The binder covers a patch of helix and loop on a VOC domain-containing protein from Mucor, a surface that mixes charged side chains with aromatic and aliphatic ones.

Target sequence: MFKPTIESIDHIVVAVSDIEKSAEWYHTMLGMTIQRFKTPSAPNQDRIALGFGQQKINLHQRDIEVFPVCKKPALEGTADFCLISKQPVEDFLRHWKEHFCELAVETPVKRTGAQGQLLSAYVYDLDGNLVEVSNYVE

Starting 80-residue minibinder: QPASPVDVLSSAELRRFRRAALRAKDGTSAERRAVVRRFRRALRRAERRSGLPVDLENAVKLFARFARYVSPNWTDELFQ

Here is the predicted structure of the unmutated complex.
Amino acid sequence: MFKPTIESIDHIVVAVSDIEKSAEWYHTMLGMTIQRFKTPSAPNQDRIALGFGQQKINLHQRDIEVFPVCKKPALEGTADFCLISKQPVEDFLRHWKEHFCELAVETPVKRTGAQGQLLSAYVYDLDGNLVEVSNYVE
Amino acid sequence: QPASPVDVLSSAELRRFRRAALRAKDGTSAERRAVVRRFRRALRRAERRSGLPVDLENAVKLFARFARYVSPNWTDELFQ
């Protein structure tokens, strides 16, 4: 009898208004690697993914040519995801303030994560997507 | 060591200057220059209030980099 198992998340999609500006933002504010590519199904459309660890984020503009798609169109500002770093989240907050980012919360916040307690910092990206960066704490 | 703007300005103050820069990006050069002057004044007032010397040149450079990112209308002459 088949018993399904899932190993990990490989990637997610984040809706943005301008993939070039967002790629620069994610690279600068989170240290992600900009990966440019095209697909055979839409060879005239440049694509951007943001690499980190063993995962990536695919950036999608409204006019992206992809299939399959969600039943409802993705809107900018509707993503909400958590990233783990070993660097102190207070250093992320300082970095974001130096770049005039919009902080969702001014100071670190305690949260419950998948593997235990988190200390979390929150920032909005250029389109209001909620980005959380967290340290696991003892 | 001189303090950075994040040591003496709140996030709310920094966001107000971000919004001011966004609103002025398509305005006149005088309007954009006024935003820079307001930022410099806020830093000097924060320096006096905190007693910590602020690296004003570095703070203005950070603001200039942000401003040029949001619009090419933010030229180097605005930051003198």

Every structure and binding outcome here is computed, not measured. Residues belong to the binder unless marked as the target's, and "the incumbent" is the best design so far.

## Variant 1: p.Phe66Gln

Computed against the starting design, p.Phe66Gln is about flat for binding and is not kept. Glutamine in helix 3 rests against target Phe100 as phenylalanine did, so this contact apparently does not need a ring. Tyr69 also picks up target Leu126.

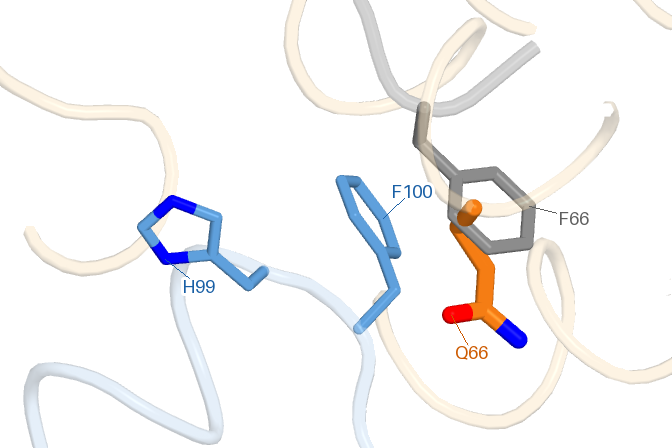
p.Phe66Gln, with the old side chain gray, the new one orange, and target His99 and Phe100 blue. Throughout, dashed lines are the polar contacts of just the one model drawn; the text follows the consensus of the predictions, so the two can differ.

## Variant 2: p.Arg18Trp, p.Leu62Met

The p.Arg18Trp, p.Leu62Met variant is predicted to be a far weaker binder than the incumbent. Arg18 in helix 1 hydrogen-bonded to the backbone of target Phe100, and Leu62 in helix 3 lay against target Glu98. The variant cannot be placed reliably, leaving no new contacts to interpret.

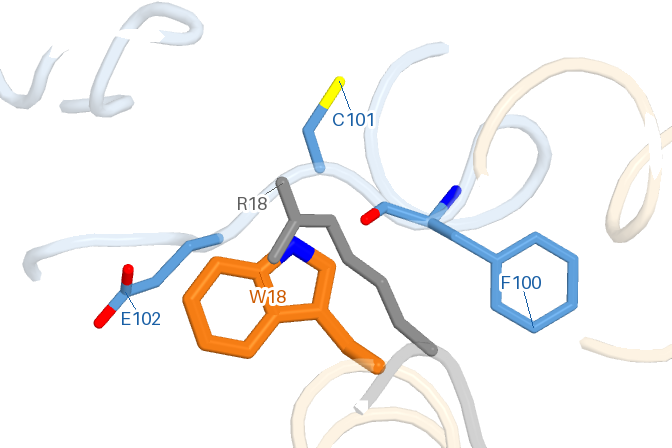
p.Arg18Trp with target Phe100, Cys101 and Glu102.

## Variant 3: p.Arg15Lys

With p.Arg15Lys, predicted binding goes up sharply, making this the incumbent. Lysine in helix 1 keeps the salt bridge to target Glu106 but drops arginine's contact with target Glu102. Meanwhile, Arg65 reaches target Thr28 and Tyr69 reaches target Leu126. The smaller cation may let the binder settle better.

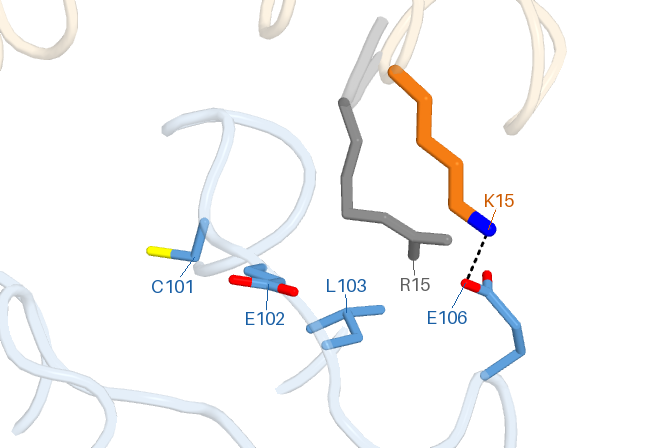
p.Arg15Lys with target Glu102 and Glu106.

## Variant 4: p.Val6Met, p.Asp7Phe

Modelled affinity after p.Val6Met and p.Asp7Phe stands far below the incumbent's. In the N-terminal loop, methionine keeps valine's contact with target Glu98 but trades target Arg94 and Lys97 for Phe100. Phe7 touches target Arg94 without aspartate's salt bridge, a plausible cost, though neither mutation is tested alone.

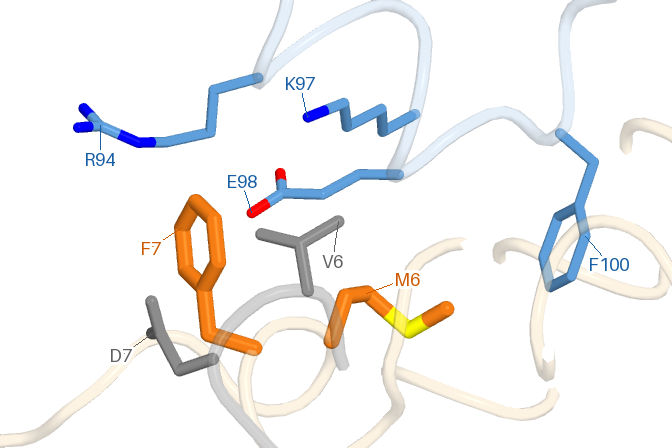
p.Val6Met and p.Asp7Phe with target Arg94, Lys97, Glu98 and Phe100.

## Variant 5: p.Phe63Tyr, p.Tyr69Leu

Together, p.Phe63Tyr and p.Tyr69Leu compute as positive for binding, and both helix 3 mutations join the incumbent. Position 63 keeps a ring against target Phe100. Leu69 gives up tyrosine's hydrogen bond to target Glu24 and its contact with target Trp25, sitting against target Lys21, Glu24 and Leu126. Arg18 also gains target Cys101. Either mutation could be responsible.

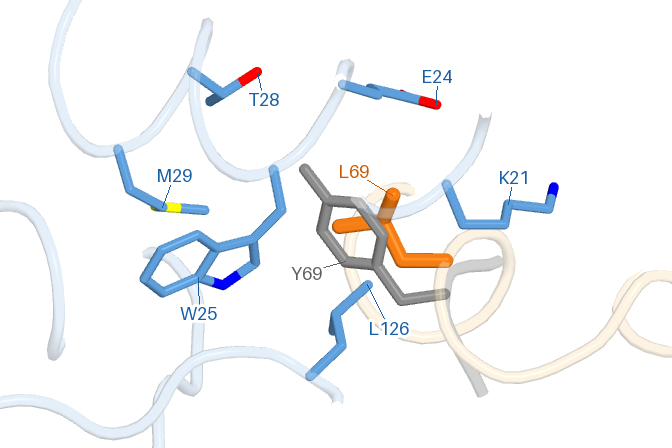
p.Tyr69Leu with target Lys21, Glu24, Trp25 and Leu126.

## Variant 6: p.Tyr63Phe, p.Phe66Asn

Set against the incumbent, p.Tyr63Phe with p.Phe66Asn gives a much weaker predicted binder. Both positions still touch target Phe100, while Arg18 loses target Cys101. Since glutamine was tolerated at 66, asparagine may be too short, but the accompanying reversion clouds that reading.

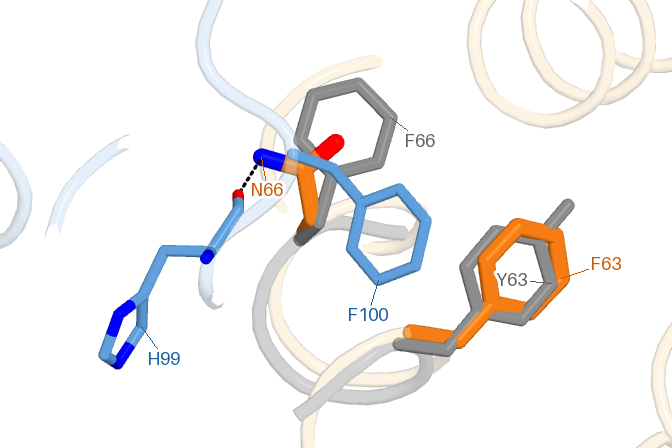
p.Phe66Asn and p.Tyr63Phe with target His99 and Phe100.

## Variant 7: p.Lys15Arg, p.Arg65Asp

With p.Lys15Arg and p.Arg65Asp, computed binding drops steeply. Arg15 leaves target Glu106 for Phe100 and Glu102, and Asp65 in helix 3 loses arginine's contact with target His99. The binder shifts, gaining backbone hydrogen bonds to target Lys97 but losing the bonds from Arg18 to target Phe100 and Ser4 to target Glu98. That rearrangement may account for the drop.

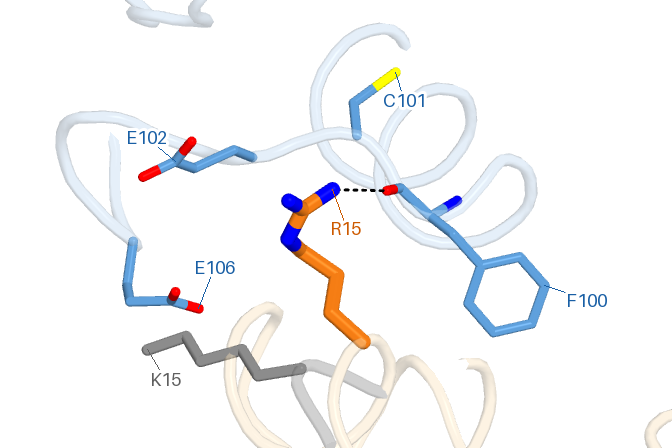
p.Lys15Arg with target Phe100, Glu102 and Glu106.

## Variant 8: p.Phe17Asn, p.Phe66Lys

Expected affinity after p.Phe17Asn and p.Phe66Lys lies far below the incumbent's. Phe17 in helix 1 only grazed target Phe100, whereas Phe66 sat against it. Removing both rings might disturb the interface or the binder's own fold, but there is no trustworthy pose to check.

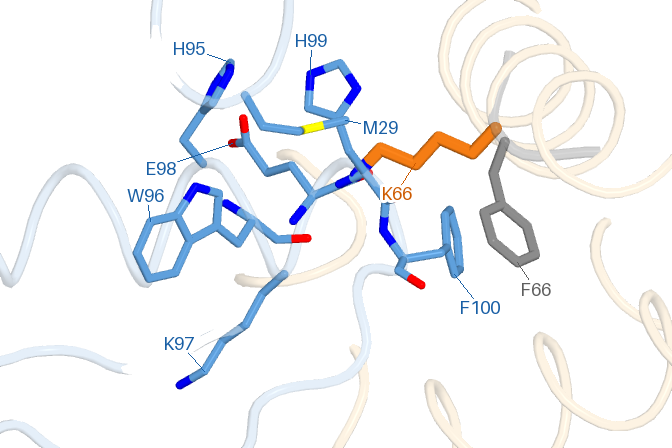
p.Phe66Lys, with the variant overlaid on the earlier design's pose, near target His99 and Phe100.

## Variant 9: p.Arg18Ser

Computed against the incumbent, p.Arg18Ser is strongly negative for binding. Serine still hydrogen-bonds to the backbone of target Phe100, but loses the salt bridge to target Glu102 and the packing along target Cys101 and Glu102. The hydrogen bond alone seems insufficient without arginine's reach and charge.

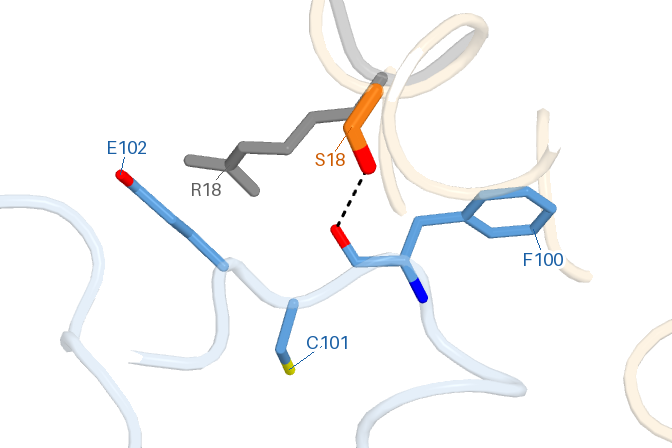
p.Arg18Ser with target Phe100, Cys101 and Glu102.

## Variant 10: p.Arg18Leu, p.Tyr63Phe

The p.Arg18Leu, p.Tyr63Phe variant models as a far weaker binder than the incumbent. Leucine retains the packing on target Cys101 and Glu102 but makes neither the hydrogen bond nor the salt bridge. Phe63 still meets target Phe100, so the polar losses at 18 look the likelier cause.

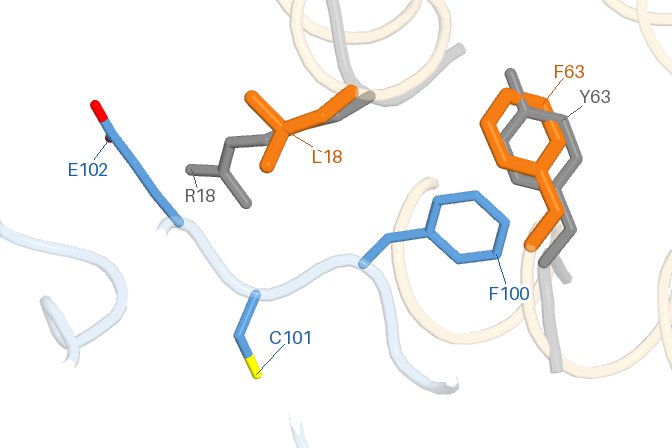
p.Arg18Leu and p.Tyr63Phe with target Phe100, Cys101 and Glu102.

## Variant 11: p.Tyr63Phe, p.Arg65Gly

With p.Tyr63Phe and p.Arg65Gly, predicted binding roughly stays put, and the incumbent stands. Phe63 remains on target Phe100, while glycine loses arginine's contact with target His99. Unless the effects cancel, neither the Tyr63 hydroxyl nor the Arg65 side chain matters much. That points toward Asn66 and Leu18 as the trouble in variants 6 and 10.

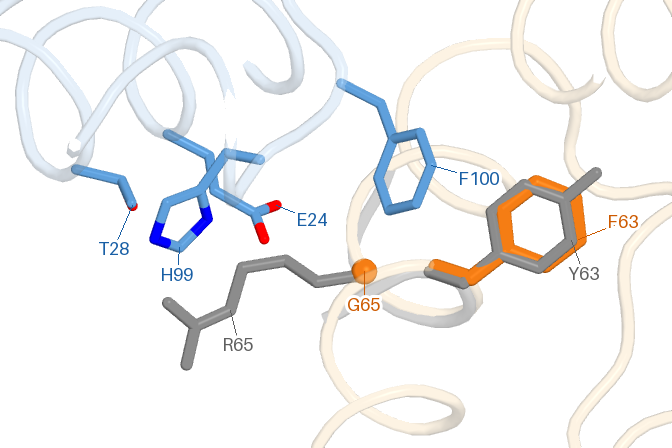
p.Arg65Gly and p.Tyr63Phe with target Thr28, His99 and Phe100.

## Variant 12: p.Leu69Arg

Modelled affinity after p.Leu69Arg stands below the incumbent's. Arginine forms a salt bridge with target Glu24 in place of leucine's packing against target Lys21, Glu24 and Leu126, and Arg18 loses target Cys101. The charge pair apparently does not repay the lost packing.

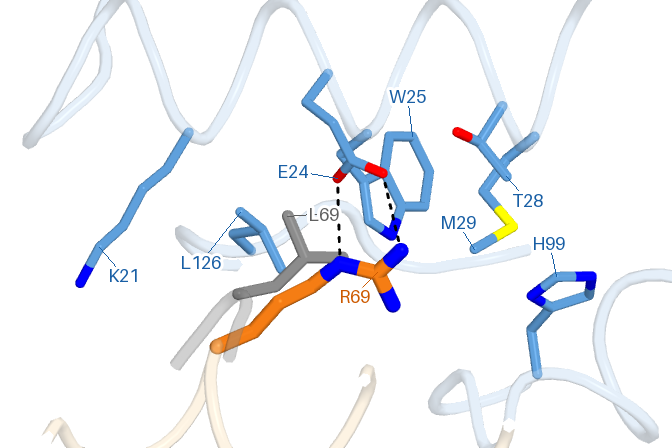
p.Leu69Arg with target Lys21, Glu24 and Leu126.

## Variant 13: p.Asp7Glu, p.Ser11Asn

The pair p.Asp7Glu and p.Ser11Asn computes as negative for binding. Position 7 keeps its salt bridge to target Arg94, and position 11 in helix 1 keeps its hydrogen bond to target Glu106. Both side chains are longer, but the contacts do not explain the decline.

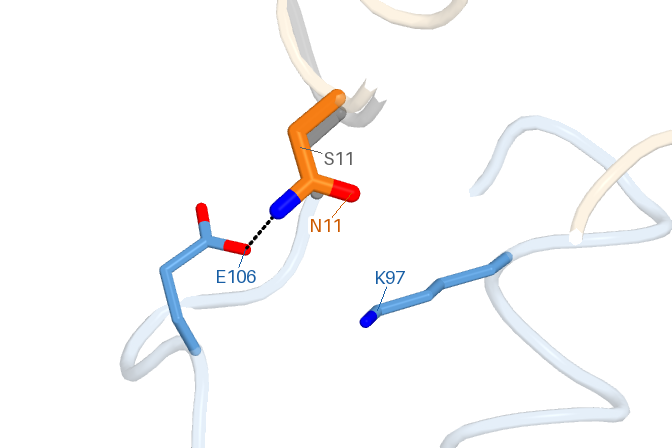
p.Ser11Asn with target Lys97 and Glu106.

## Variant 14: p.Tyr63Met

The p.Tyr63Met variant is expected to bind far more weakly than the incumbent. Methionine has no lasting contact with the target, and Arg18 loses target Cys101. Tyrosine and phenylalanine both reach target Phe100 from here, suggesting that a rigid ring holds a contact that a flexible chain cannot.

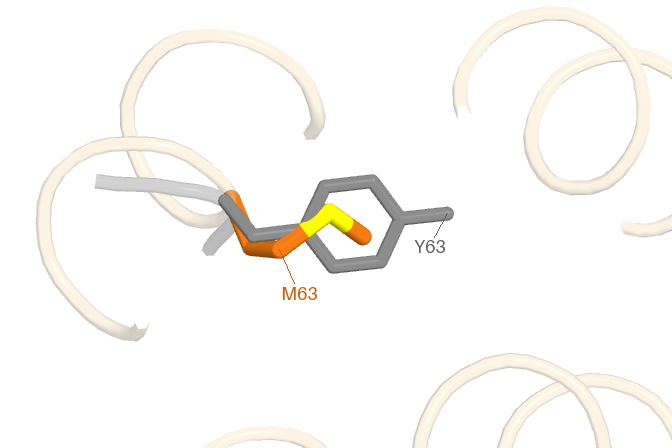
p.Tyr63Met, with the old binder overlaid on the new pose and no target residue close enough to draw.

## Variant 15: p.Phe39Tyr, p.Arg65Asn

With p.Phe39Tyr and p.Arg65Asn, predicted binding goes up, and both are carried forward. Tyr39 in helix 2 leans on target Phe100 as phenylalanine did. Asn65 lets go of target His99, and Arg18 of target Cys101, so that last contact appears dispensable. These changes neither explain the gain nor say which mutation supplies it.

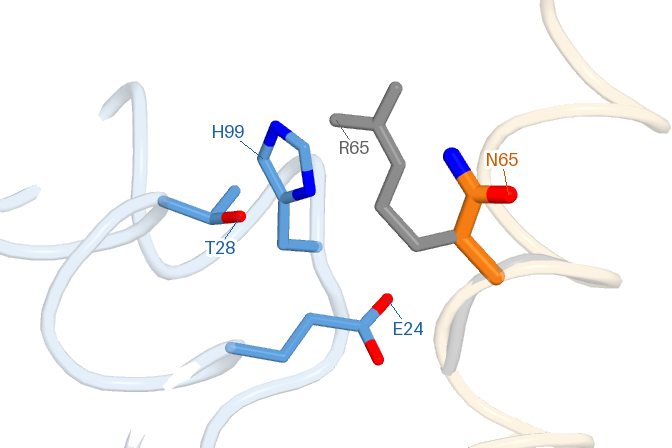
p.Arg65Asn with target Glu24, Thr28 and His99.

## Variant 16: p.Val6Ala, p.Lys15Arg

Computed affinity after p.Val6Ala and p.Lys15Arg falls below the new incumbent's. Alanine keeps target Glu98 but loses target Lys97, which Leu14 now touches. Arg15 preserves the salt bridge to target Glu106. The decline fits the earlier preference for lysine, though reduced packing at 6 may contribute.

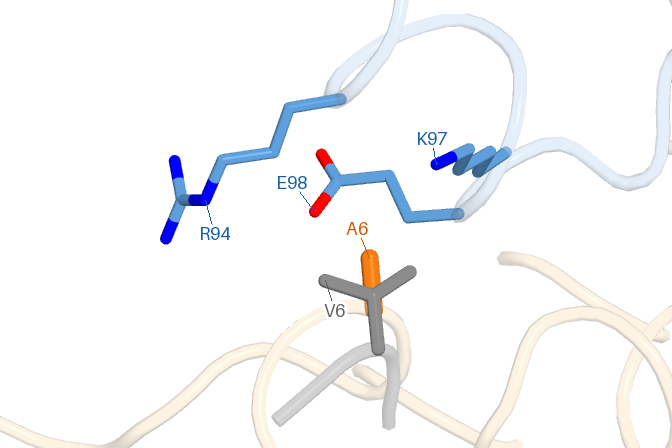
p.Val6Ala with target Arg94, Lys97 and Glu98.

## Variant 17: p.Lys15Met, p.Arg18Phe

Computed against the incumbent, p.Lys15Met with p.Arg18Phe is strongly negative for binding. Met15 makes no stable contact, and Phe18 merely rests on target Phe100 and Glu102. Losing both salt bridges and arginine's hydrogen bond probably matters. Helix 3 also loosens: Arg68 loses its backbone hydrogen bond to target Lys21, and Leu69 leaves target Glu24 and Leu126.

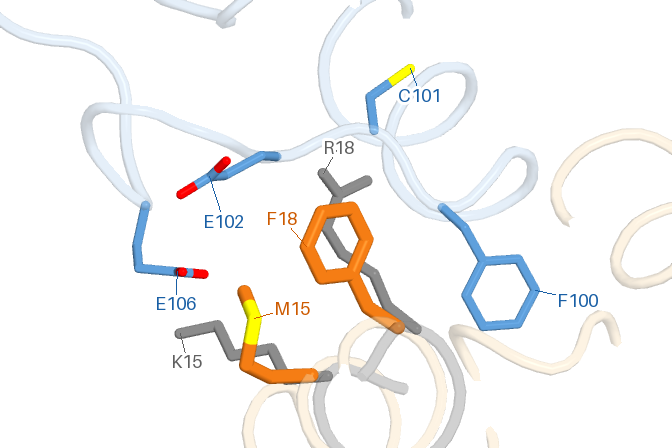
p.Arg18Phe and p.Lys15Met with target Phe100, Glu102 and Glu106.

## Variant 18: p.Val6Tyr, p.Leu62Arg

The p.Val6Tyr, p.Leu62Arg variant is a far weaker predicted binder than the incumbent. Tyr6 adds target Arg94 to valine's contacts. Where leucine only skimmed the surface, Arg62 pairs with target Glu98 and touches target His99. Arg68 loses its backbone hydrogen bond to target Lys21, but contacts are mostly gained and explain the result poorly.

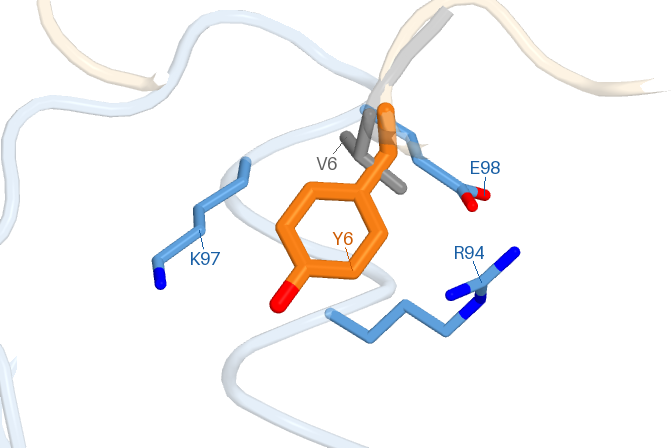
p.Val6Tyr with target Arg94, Lys97 and Glu98.

## Variant 19: p.Ser11Thr

With p.Ser11Thr, modelled binding stays about level, so serine is kept. In this incumbent Ser11 only brushes target Lys97 and Glu106, and threonine only brushes the latter, presumably leaving little to gain or lose.

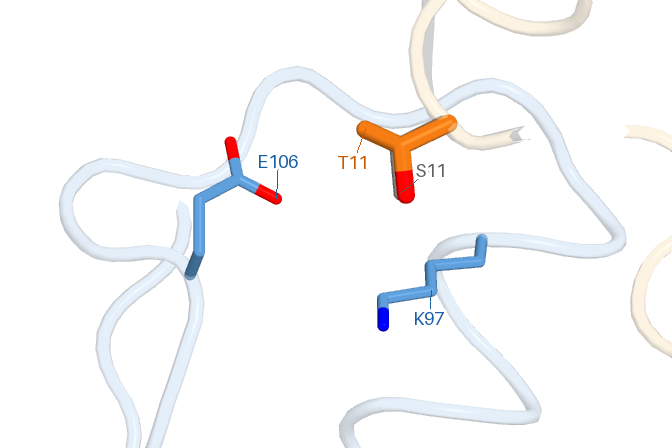
p.Ser11Thr with target Lys97 and Glu106.

## What the predictions favor

The best design overall is variant 15, carrying p.Arg15Lys, p.Phe39Tyr, p.Phe63Tyr, p.Arg65Asn and p.Tyr69Leu. Its interface is confidently modelled, and it is predicted to bind far better than the start.

Final sequence: QPASPVDVLSSAELKRFRRAALRAKDGTSAERRAVVRRYRRALRRAERRSGLPVDLENAVKLYANFARLVSPNWTDELFQ

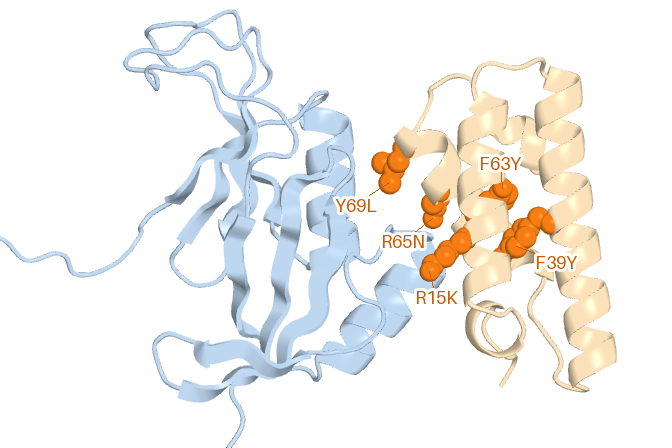
The final complex, with the target pale blue, the binder pale orange and side chains that differ from the start as orange spheres.

The predictions favor a binder that surrounds target Phe100, here with Leu14, Tyr39, Tyr63 and Phe66. Position 63 appears to need an aromatic ring, while 66 also accepts glutamine, at least in the starting design. Beside that cluster, they favor cations facing the target's acidic loop: lysine at 15 for target Glu106, and arginine at 18 to reach both target Glu102 and the backbone of target Phe100.

At the edges, the favored design has Val6 against target Lys97 and Glu98, Asp7 paired with target Arg94, and Leu69 against target Lys21, Glu24 and Leu126. Position 65 seems not to need a target contact.

The clearest things to avoid are replacing Arg18, removing the ring at 63 and exchanging Leu69's packing for a salt bridge. Resizing Val6, replacing Asp7, or putting asparagine or lysine at 66 also looks unfavorable, although that evidence comes only from paired mutations.